Point mutations in a minibinder designed against MreB

The starting design was a helical minibinder of 91 residues, set against MreB, the actin-like rod shape-determining protein, from Campylobacterota. Nothing here was measured at the bench: both the structures and the effects on binding are computed predictions.

Target sequence: MLSMFKTQIFYVKIRENSFNIKCIDSGENIVLDAKTPFSSKRLLIGEFEVAEKLLRSGFKKLIKGFIAPIAVKHPLELVDDKLSGVEEKIFREIALSAGARKVKLWLGDELTDQELLSV

Starting binder sequence: SNAEEELKEELEAGNPEFSESEVKELANAIQELINYLKRERKRAKKSGDKKLARKYKRKVRKLKKIKKEFPHKSPKEQEKLMLKVAKVFND

Computed backbone of the complex, before any changes:
């Protein structure tokens, strides 16, 4: 299929006030450190609008075709072994609002490229 | 180079005819683009940006027409329709 019409997969690792986004298809990676904080001491996403705007800027840099990406979100800090329902909704809504067409959430060890293709 | 130019290069290098499965996959991809632009229109309306909302409405209308026509066109016309998708996206 034509590359401009293929779905990209973005692996989004989230740390305090930072997004690390890798496009699995190209291997391109960007790190976005927030100048205006979006995290608090207890919440990885404390400021929805700040996080959404930063993530959207990252997606705009990495999107190469016409199709909105699938985002695999992997919070790495300030989360327990499982997400609360509220946390899950916030992580999904930020990525959808930033431009993803589908969002998958992951908790656990960092995923390899091969594991991301099977998610 | 921009997305339209990359698409032109891919079309020139590849098979001149889309297979039945490729036609189906491309039609589905156009639908996903329509869905994305509908969400962007909603965001523009919510923020009060009427000019941007109308822009997305026009793009959705054009893409719906392309999706409807695409499976029924000759291979050469199908290529032109894919280039038109790129133009609509970039406008």
């Amino acid at each position: 299929m034509l590359s401009m019409f293929k779905t990209q997969i973005f692996y989004v690792k989230i740390r305090e006030n930072s997004f690390n986004i890798k496009c699995i298809d190209s291997g391109e990676n960007i790190v976005l450190d927030a100048k205006t904080p979006f995290s608090s001491k207890r919440l990885l996403i404390g400021e929805f609008e700040v996080a959404e705007k930063l993530l959207r800027s990252g997606f705009k840099k990495l999107i190469k075709g016409f199709i909105a990406p699938i985002a695999v979100k992997h919070p790495l800090e300030l989360v327990d072994d499982k997400l609360s329902g509220v946390e899950e909704k916030i992580f999904r809504e930020i990525a959808l609002s930033a431009g993803a067409r589908k969002v998958k959430l992951w908790l656990g060890d960092e995923l390899t490229d091969q594991e991301l293709l099977s998610v | 180079s921009n997305a339209e130019e990359e698409l032109k290069e891919e079309l020139e290098a590849g098979n001149p005819e889309f297979s039945e499965s490729e036609v189906k996959e491309l039609a589905n991809a156009i639908q996903e683009l329509i869905n994305y632009l509908k969400r962007e229109r909603k965001r523009a309306k919510k923020s009060g940006d009427k000019k941007l909302a109308r822009k997305y409405k026009r793009k959705v209308r054009k893409l719906k027409k392309i999706k409807k026509e695409f499976p029924h066109k000759s291979p050469k016309e199908q290529e032109k329709l894919m280039l038109k998708v790129a133009k609509v996206f970039n406008d």

The binder lay mainly against loops of the target. Its first helix ran along the target's N-terminus, with Leu7 and Leu11 against target Leu2 and Glu10 hydrogen-bonded to target Ser3. Target Phe5 was surrounded by binder Leu7, Leu26, Ala29, Met82 and Val85, and target Phe66 by binder Ala3, Leu33, Ala86 and Phe89. Further along the second helix, binder Glu32 paired with target Arg101 and Tyr36 rested on target Ala68 and Gly99, while binder Glu40 and Arg43 faced a target helix bearing Glu52 and Arg56. Each mutation was made in the binder, on the best design so far.

1. With the starting design as the baseline, p.Ala29Asp lowered predicted affinity for the target. Binder Ala29 had sat against target Phe5 and Ile67, and with aspartate the binder could no longer be placed reliably. A carboxylate pressed against these hydrophobic side chains would probably shed water without gaining a polar partner.

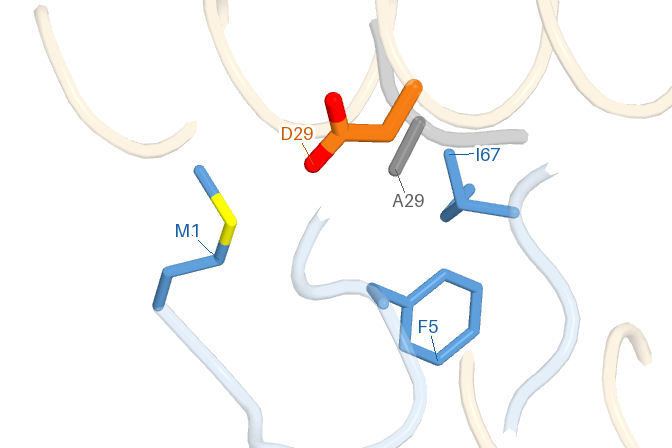
The p.Ala29Asp site with target Met1, Phe5 and Ile67; in the close-ups the old side chain is gray, the new one orange and target residues blue. Only one of the repeated predictions is pictured each time, with dashes for its possible hydrogen bonds; a bond that most other predictions lack is treated as absent in the text.

2. p.Glu32Pro seemed to diminish predicted affinity sharply. Binder Glu32 had lain along target Arg101 and formed a salt bridge with it, whereas the mutant had no dependable binding mode. Proline removes the charge and also interrupts a helix's backbone hydrogen bonding, so either effect could have been responsible.

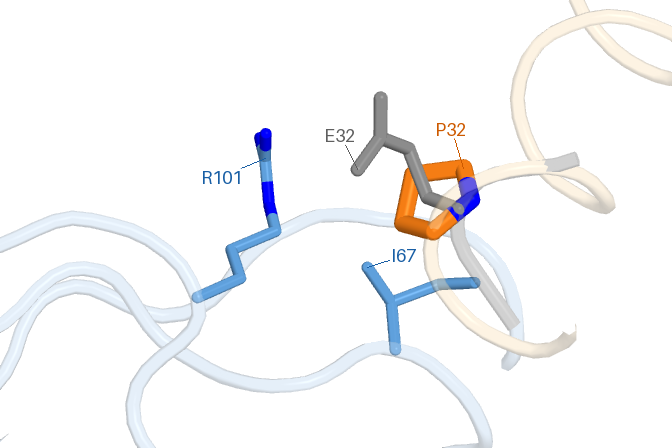
p.Glu32Pro, overlaid on the earlier design's pose, with target Ile67 and Arg101.

3. All told, the p.Glu25Asp mutant was predicted to bind the target no differently. Glutamate and aspartate both merely grazed target Met1. Shortening a side chain at the rim while keeping its charge apparently cost little, and the starting design was retained.

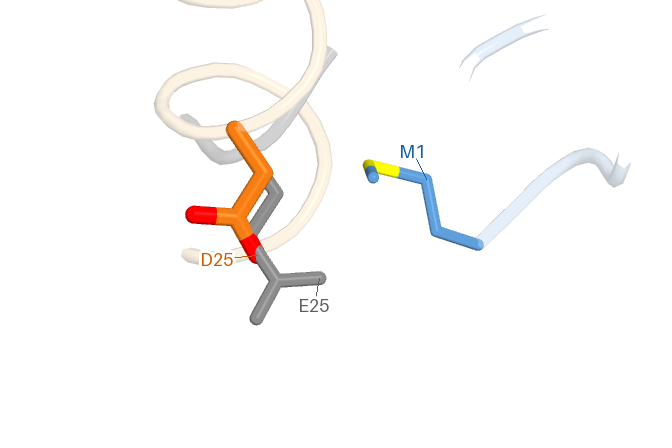
p.Glu25Asp beside target Met1.

4. Against the same baseline, p.Ala3Pro left predicted affinity about where it was and was not kept. Proline rested on target Phe66 as alanine had, although binder Tyr36 lost touch with target Gly99. Proline is usually easier to accommodate in the first turn of a helix than in its middle, which may explain the contrast with position 32.

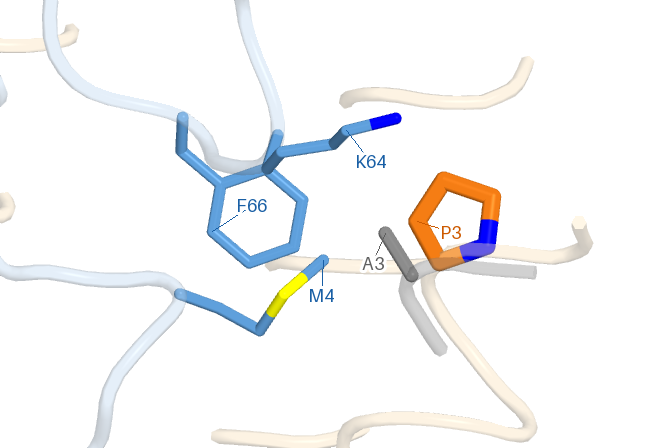
p.Ala3Pro with target Met4, Lys64 and Phe66.

5. p.Tyr36Gly appeared to enhance predicted affinity greatly, and this mutant became the best design so far. Tyrosine had leaned on target Ala68 and Gly99, and glycine made no lasting contact of its own. However, binder Glu32 now reached target Ile67, and binder Arg39 settled against target Arg101. The ring may have been propping the helix away from the target's loops, so that removing it let its neighbours fit better. A residue can touch the target and still be in the way.

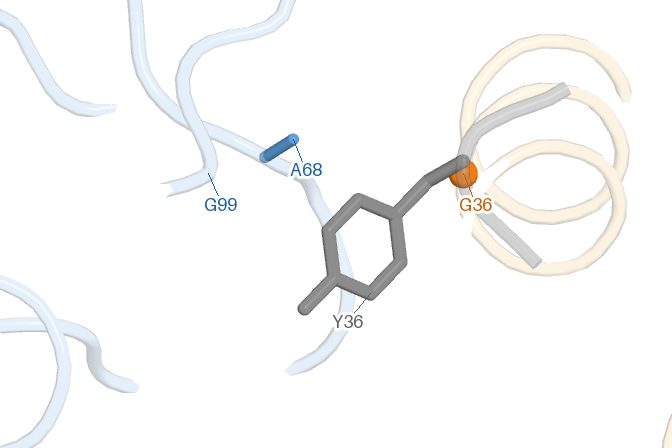
p.Tyr36Gly opposite target Ala68 and Gly99.

6. On balance, the p.Glu6Ser mutant was expected to bind about as well as the best design so far, and it was not carried forward. Glutamate had lain against target Met4, while the shorter serine had no consistent partner. That peripheral contact seems to have contributed little.

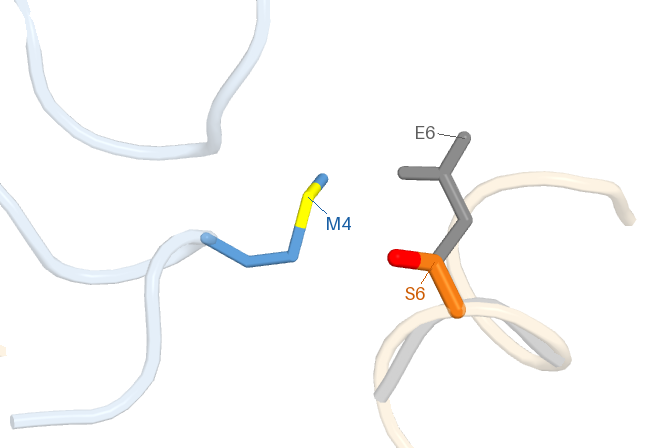
p.Glu6Ser near target Met4.

7. Relative to the best design so far, p.Ala86Gly lowered predicted affinity severely. Binder Ala86, in the fourth helix, had supported target Phe66, and without its methyl group the docking became uncertain. Glycine may have left a gap beside the ring, loosened the helix, or both. Unlike the tyrosine at position 36, this small side chain presumably fitted its space already.

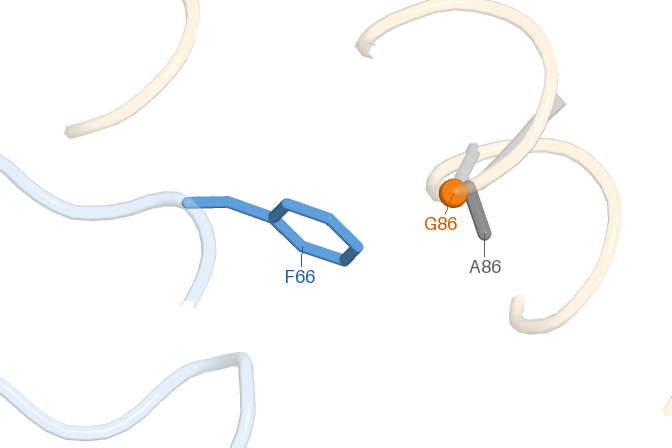
p.Ala86Gly, superposed on the earlier design's pose, with target Phe66.

8. p.Arg43Glu seemed to diminish predicted affinity drastically. Binder Arg43 had lain against target Arg56, bringing like charges together, so reversing the charge might look attractive. Yet the mutant gave no credible complex. Target Glu52 was also nearby and had formed a salt bridge with Arg43 in the starting design, so glutamate may simply have introduced a different repulsion.

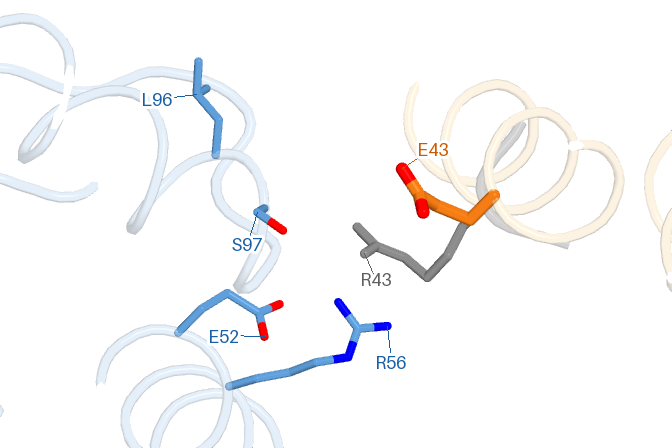
p.Arg43Glu, laid over the earlier design's pose, with target Glu52, Arg56, Leu96 and Ser97.

9. All told, the p.Arg39Lys mutant was predicted to bind far more weakly. Binder Arg39 had rested against target Arg101, and with lysine no arrangement of the two proteins was convincing. Since the charge was unchanged, shape may have mattered: arginine's flat guanidinium group can stack against another in a way that lysine's amine cannot. The lost contact alone hardly explains so large an effect.

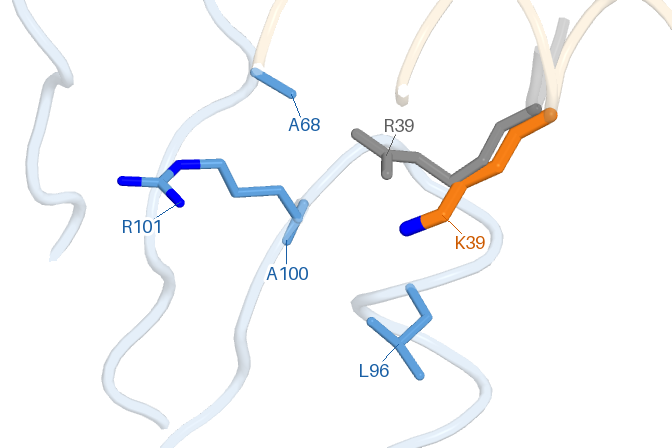
p.Arg39Lys, placed on the earlier design's pose, with target Ala68, Leu96, Ala100 and Arg101.

10. Compared with the best design so far, p.Leu33Ile raised predicted affinity and was carried forward alongside p.Tyr36Gly. Leucine had touched target Phe66, whereas isoleucine also reached target Phe5 and Ile67. The two side chains are the same size, but isoleucine branches closer to the backbone, which probably suited the space between these hydrophobic residues.

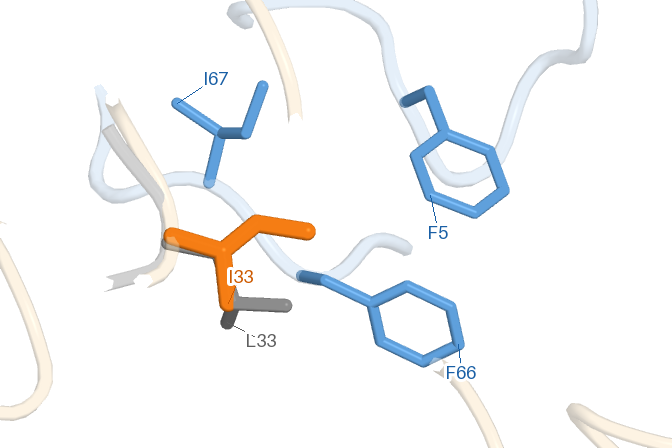
p.Leu33Ile with target Phe5, Phe66 and Ile67.

11. p.Leu26Gly appeared to reduce predicted affinity. Binder Leu26 had covered target Met1 and Phe5, while glycine only brushed Met1. The likely cost was lost hydrophobic burial around Phe5, perhaps compounded by a more flexible helix.

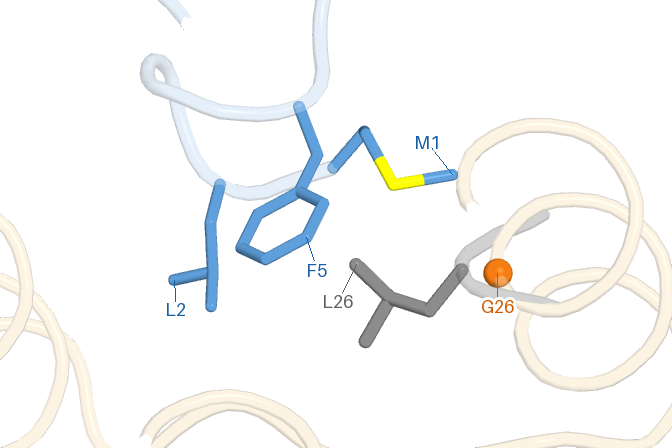
p.Leu26Gly facing target Met1, Leu2 and Phe5.

12. Overall, the p.Arg43His mutant was predicted to bind more strongly, and it took over as the best design so far. Arginine had held its positive charge close to target Arg56; histidine packed against that residue and hydrogen-bonded to target Glu52. Binder Glu40 also recovered the salt bridge to Arg56 seen in the starting design, and binder Glu25 closed on target Met1. A mostly neutral, polar ring plausibly suited a site flanked by both charges, where arginine and glutamate would each meet a repulsion.

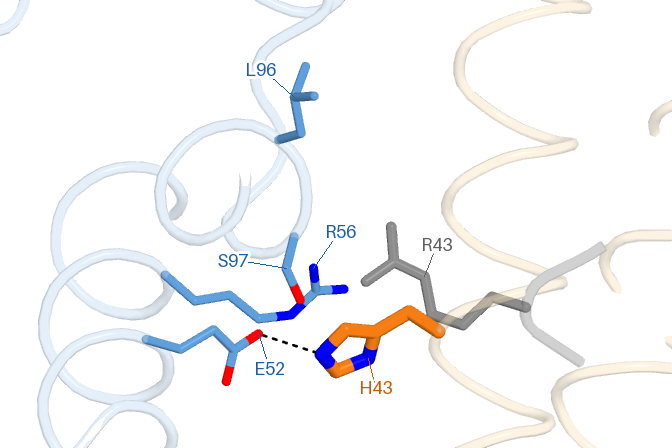
p.Arg43His with target Glu52, Arg56, Leu96 and Ser97.

13. With that design as the baseline, p.Phe89Asn lowered predicted affinity. Both side chains touched target Phe66, so a change of partner does not explain the result. A small polar amide probably covered the target's ring less well than another aromatic ring had.

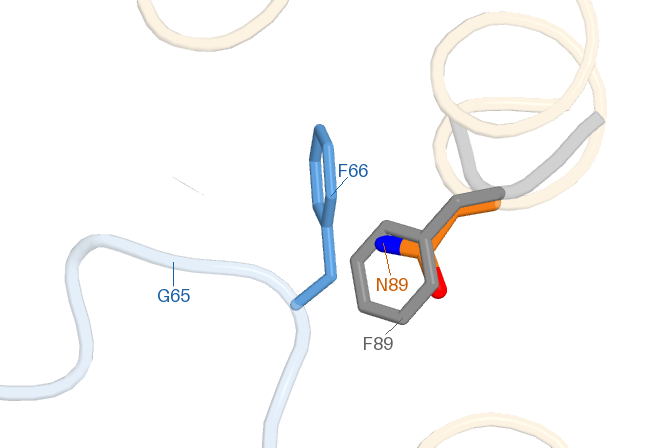
p.Phe89Asn beside target Gly65 and Phe66.

14. p.Glu40Tyr seemed to weaken predicted binding. The salt bridge from binder Glu40 to target Arg56 disappeared, and tyrosine found no stable contact in its place. Binder His43 also lost its hold on target Glu52 and Arg56, suggesting that the salt bridge had helped to position this end of the helix.

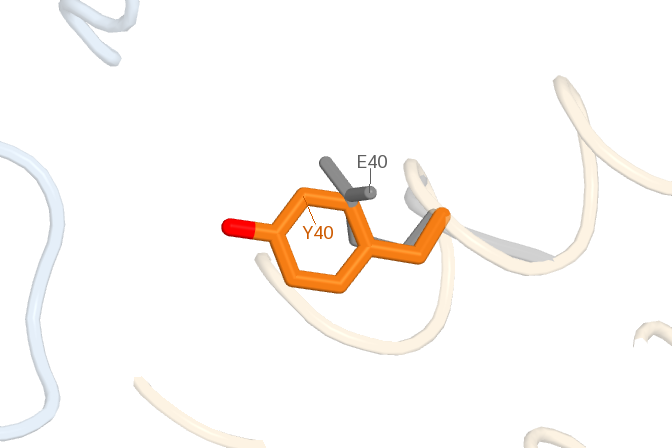
p.Glu40Tyr, with the previous binder laid onto the new pose and no target residue close enough to be drawn.

15. All told, the p.Phe89Tyr mutant was expected to bind no differently, and phenylalanine was kept. Tyrosine preserved the contact with target Phe66. Taken with the asparagine result, this suggests that the aromatic ring was what counted and that an added hydroxyl was tolerated.

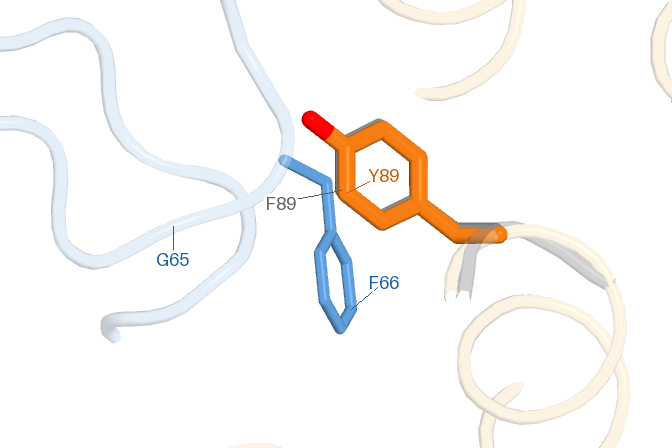
p.Phe89Tyr beside target Gly65 and Phe66.

16. Against the best design so far, p.Ile33Val kept predicted affinity near baseline and was not adopted. In this background isoleucine touched target Phe5 and Phe66. Valine touched both and also Ile67, while binder Leu26 slipped away from Phe5. Valine shares isoleucine's branching next to the backbone, which supports the idea that shape mattered more here than length.

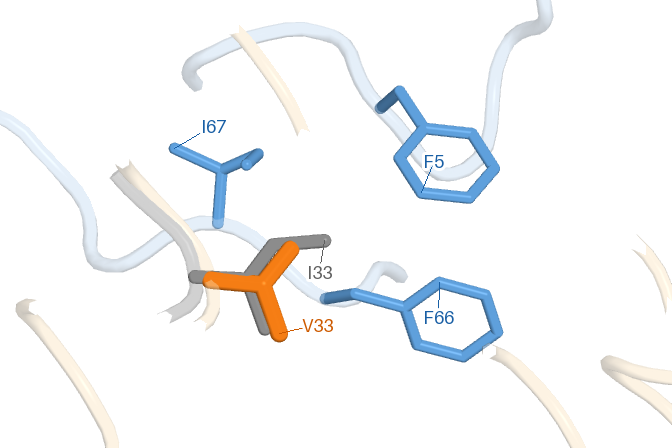
p.Ile33Val with target Phe5, Phe66 and Ile67.

The best design overall was p.Leu33Ile + p.Tyr36Gly + p.Arg43His, with all of its changes in the second helix. Its interface was modelled with confidence, and it was predicted to bind far more strongly than the starting design.

Final binder sequence: SNAEEELKEELEAGNPEFSESEVKELANAIQEIINGLKRERKHAKKSGDKKLARKYKRKVRKLKKIKKEFPHKSPKEQEKLMLKVAKVFND

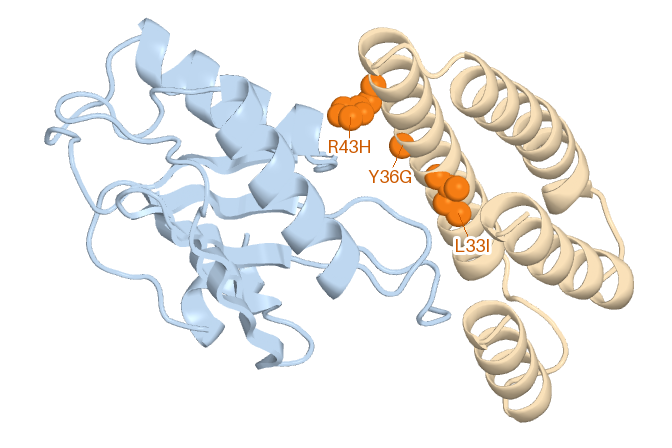
The whole final complex, with the target pale blue, the binder pale orange and the side chains that differ from the start shown as orange spheres.

The predictions favored a close hydrophobic fit around target Phe5 and Phe66: leucine at binder position 26, alanine at 29 and 86, isoleucine or valine at 33, and an aromatic ring at 89. Binder Leu7, Glu10, Leu11, Met82 and Val85 also held the target's N-terminal loop, but were never varied. Opposite target Ala68 and Gly99, the predictions preferred glycine to a bulky ring at binder position 36. Along the charged edge they favored binder Glu32 and Arg39 against target Arg101, binder Glu40 against target Arg56, and a polar, largely neutral histidine at 43 beside target Glu52 and Arg56. Binder positions 3, 6 and 25 tolerated the substitutions tried. The changes to avoid, by these predictions, were charged or small polar groups against the target's phenylalanines, glycine in place of the side chains enclosing them, proline in mid-helix, lysine at 39, loss of the acid at 40, and a negative charge at 43.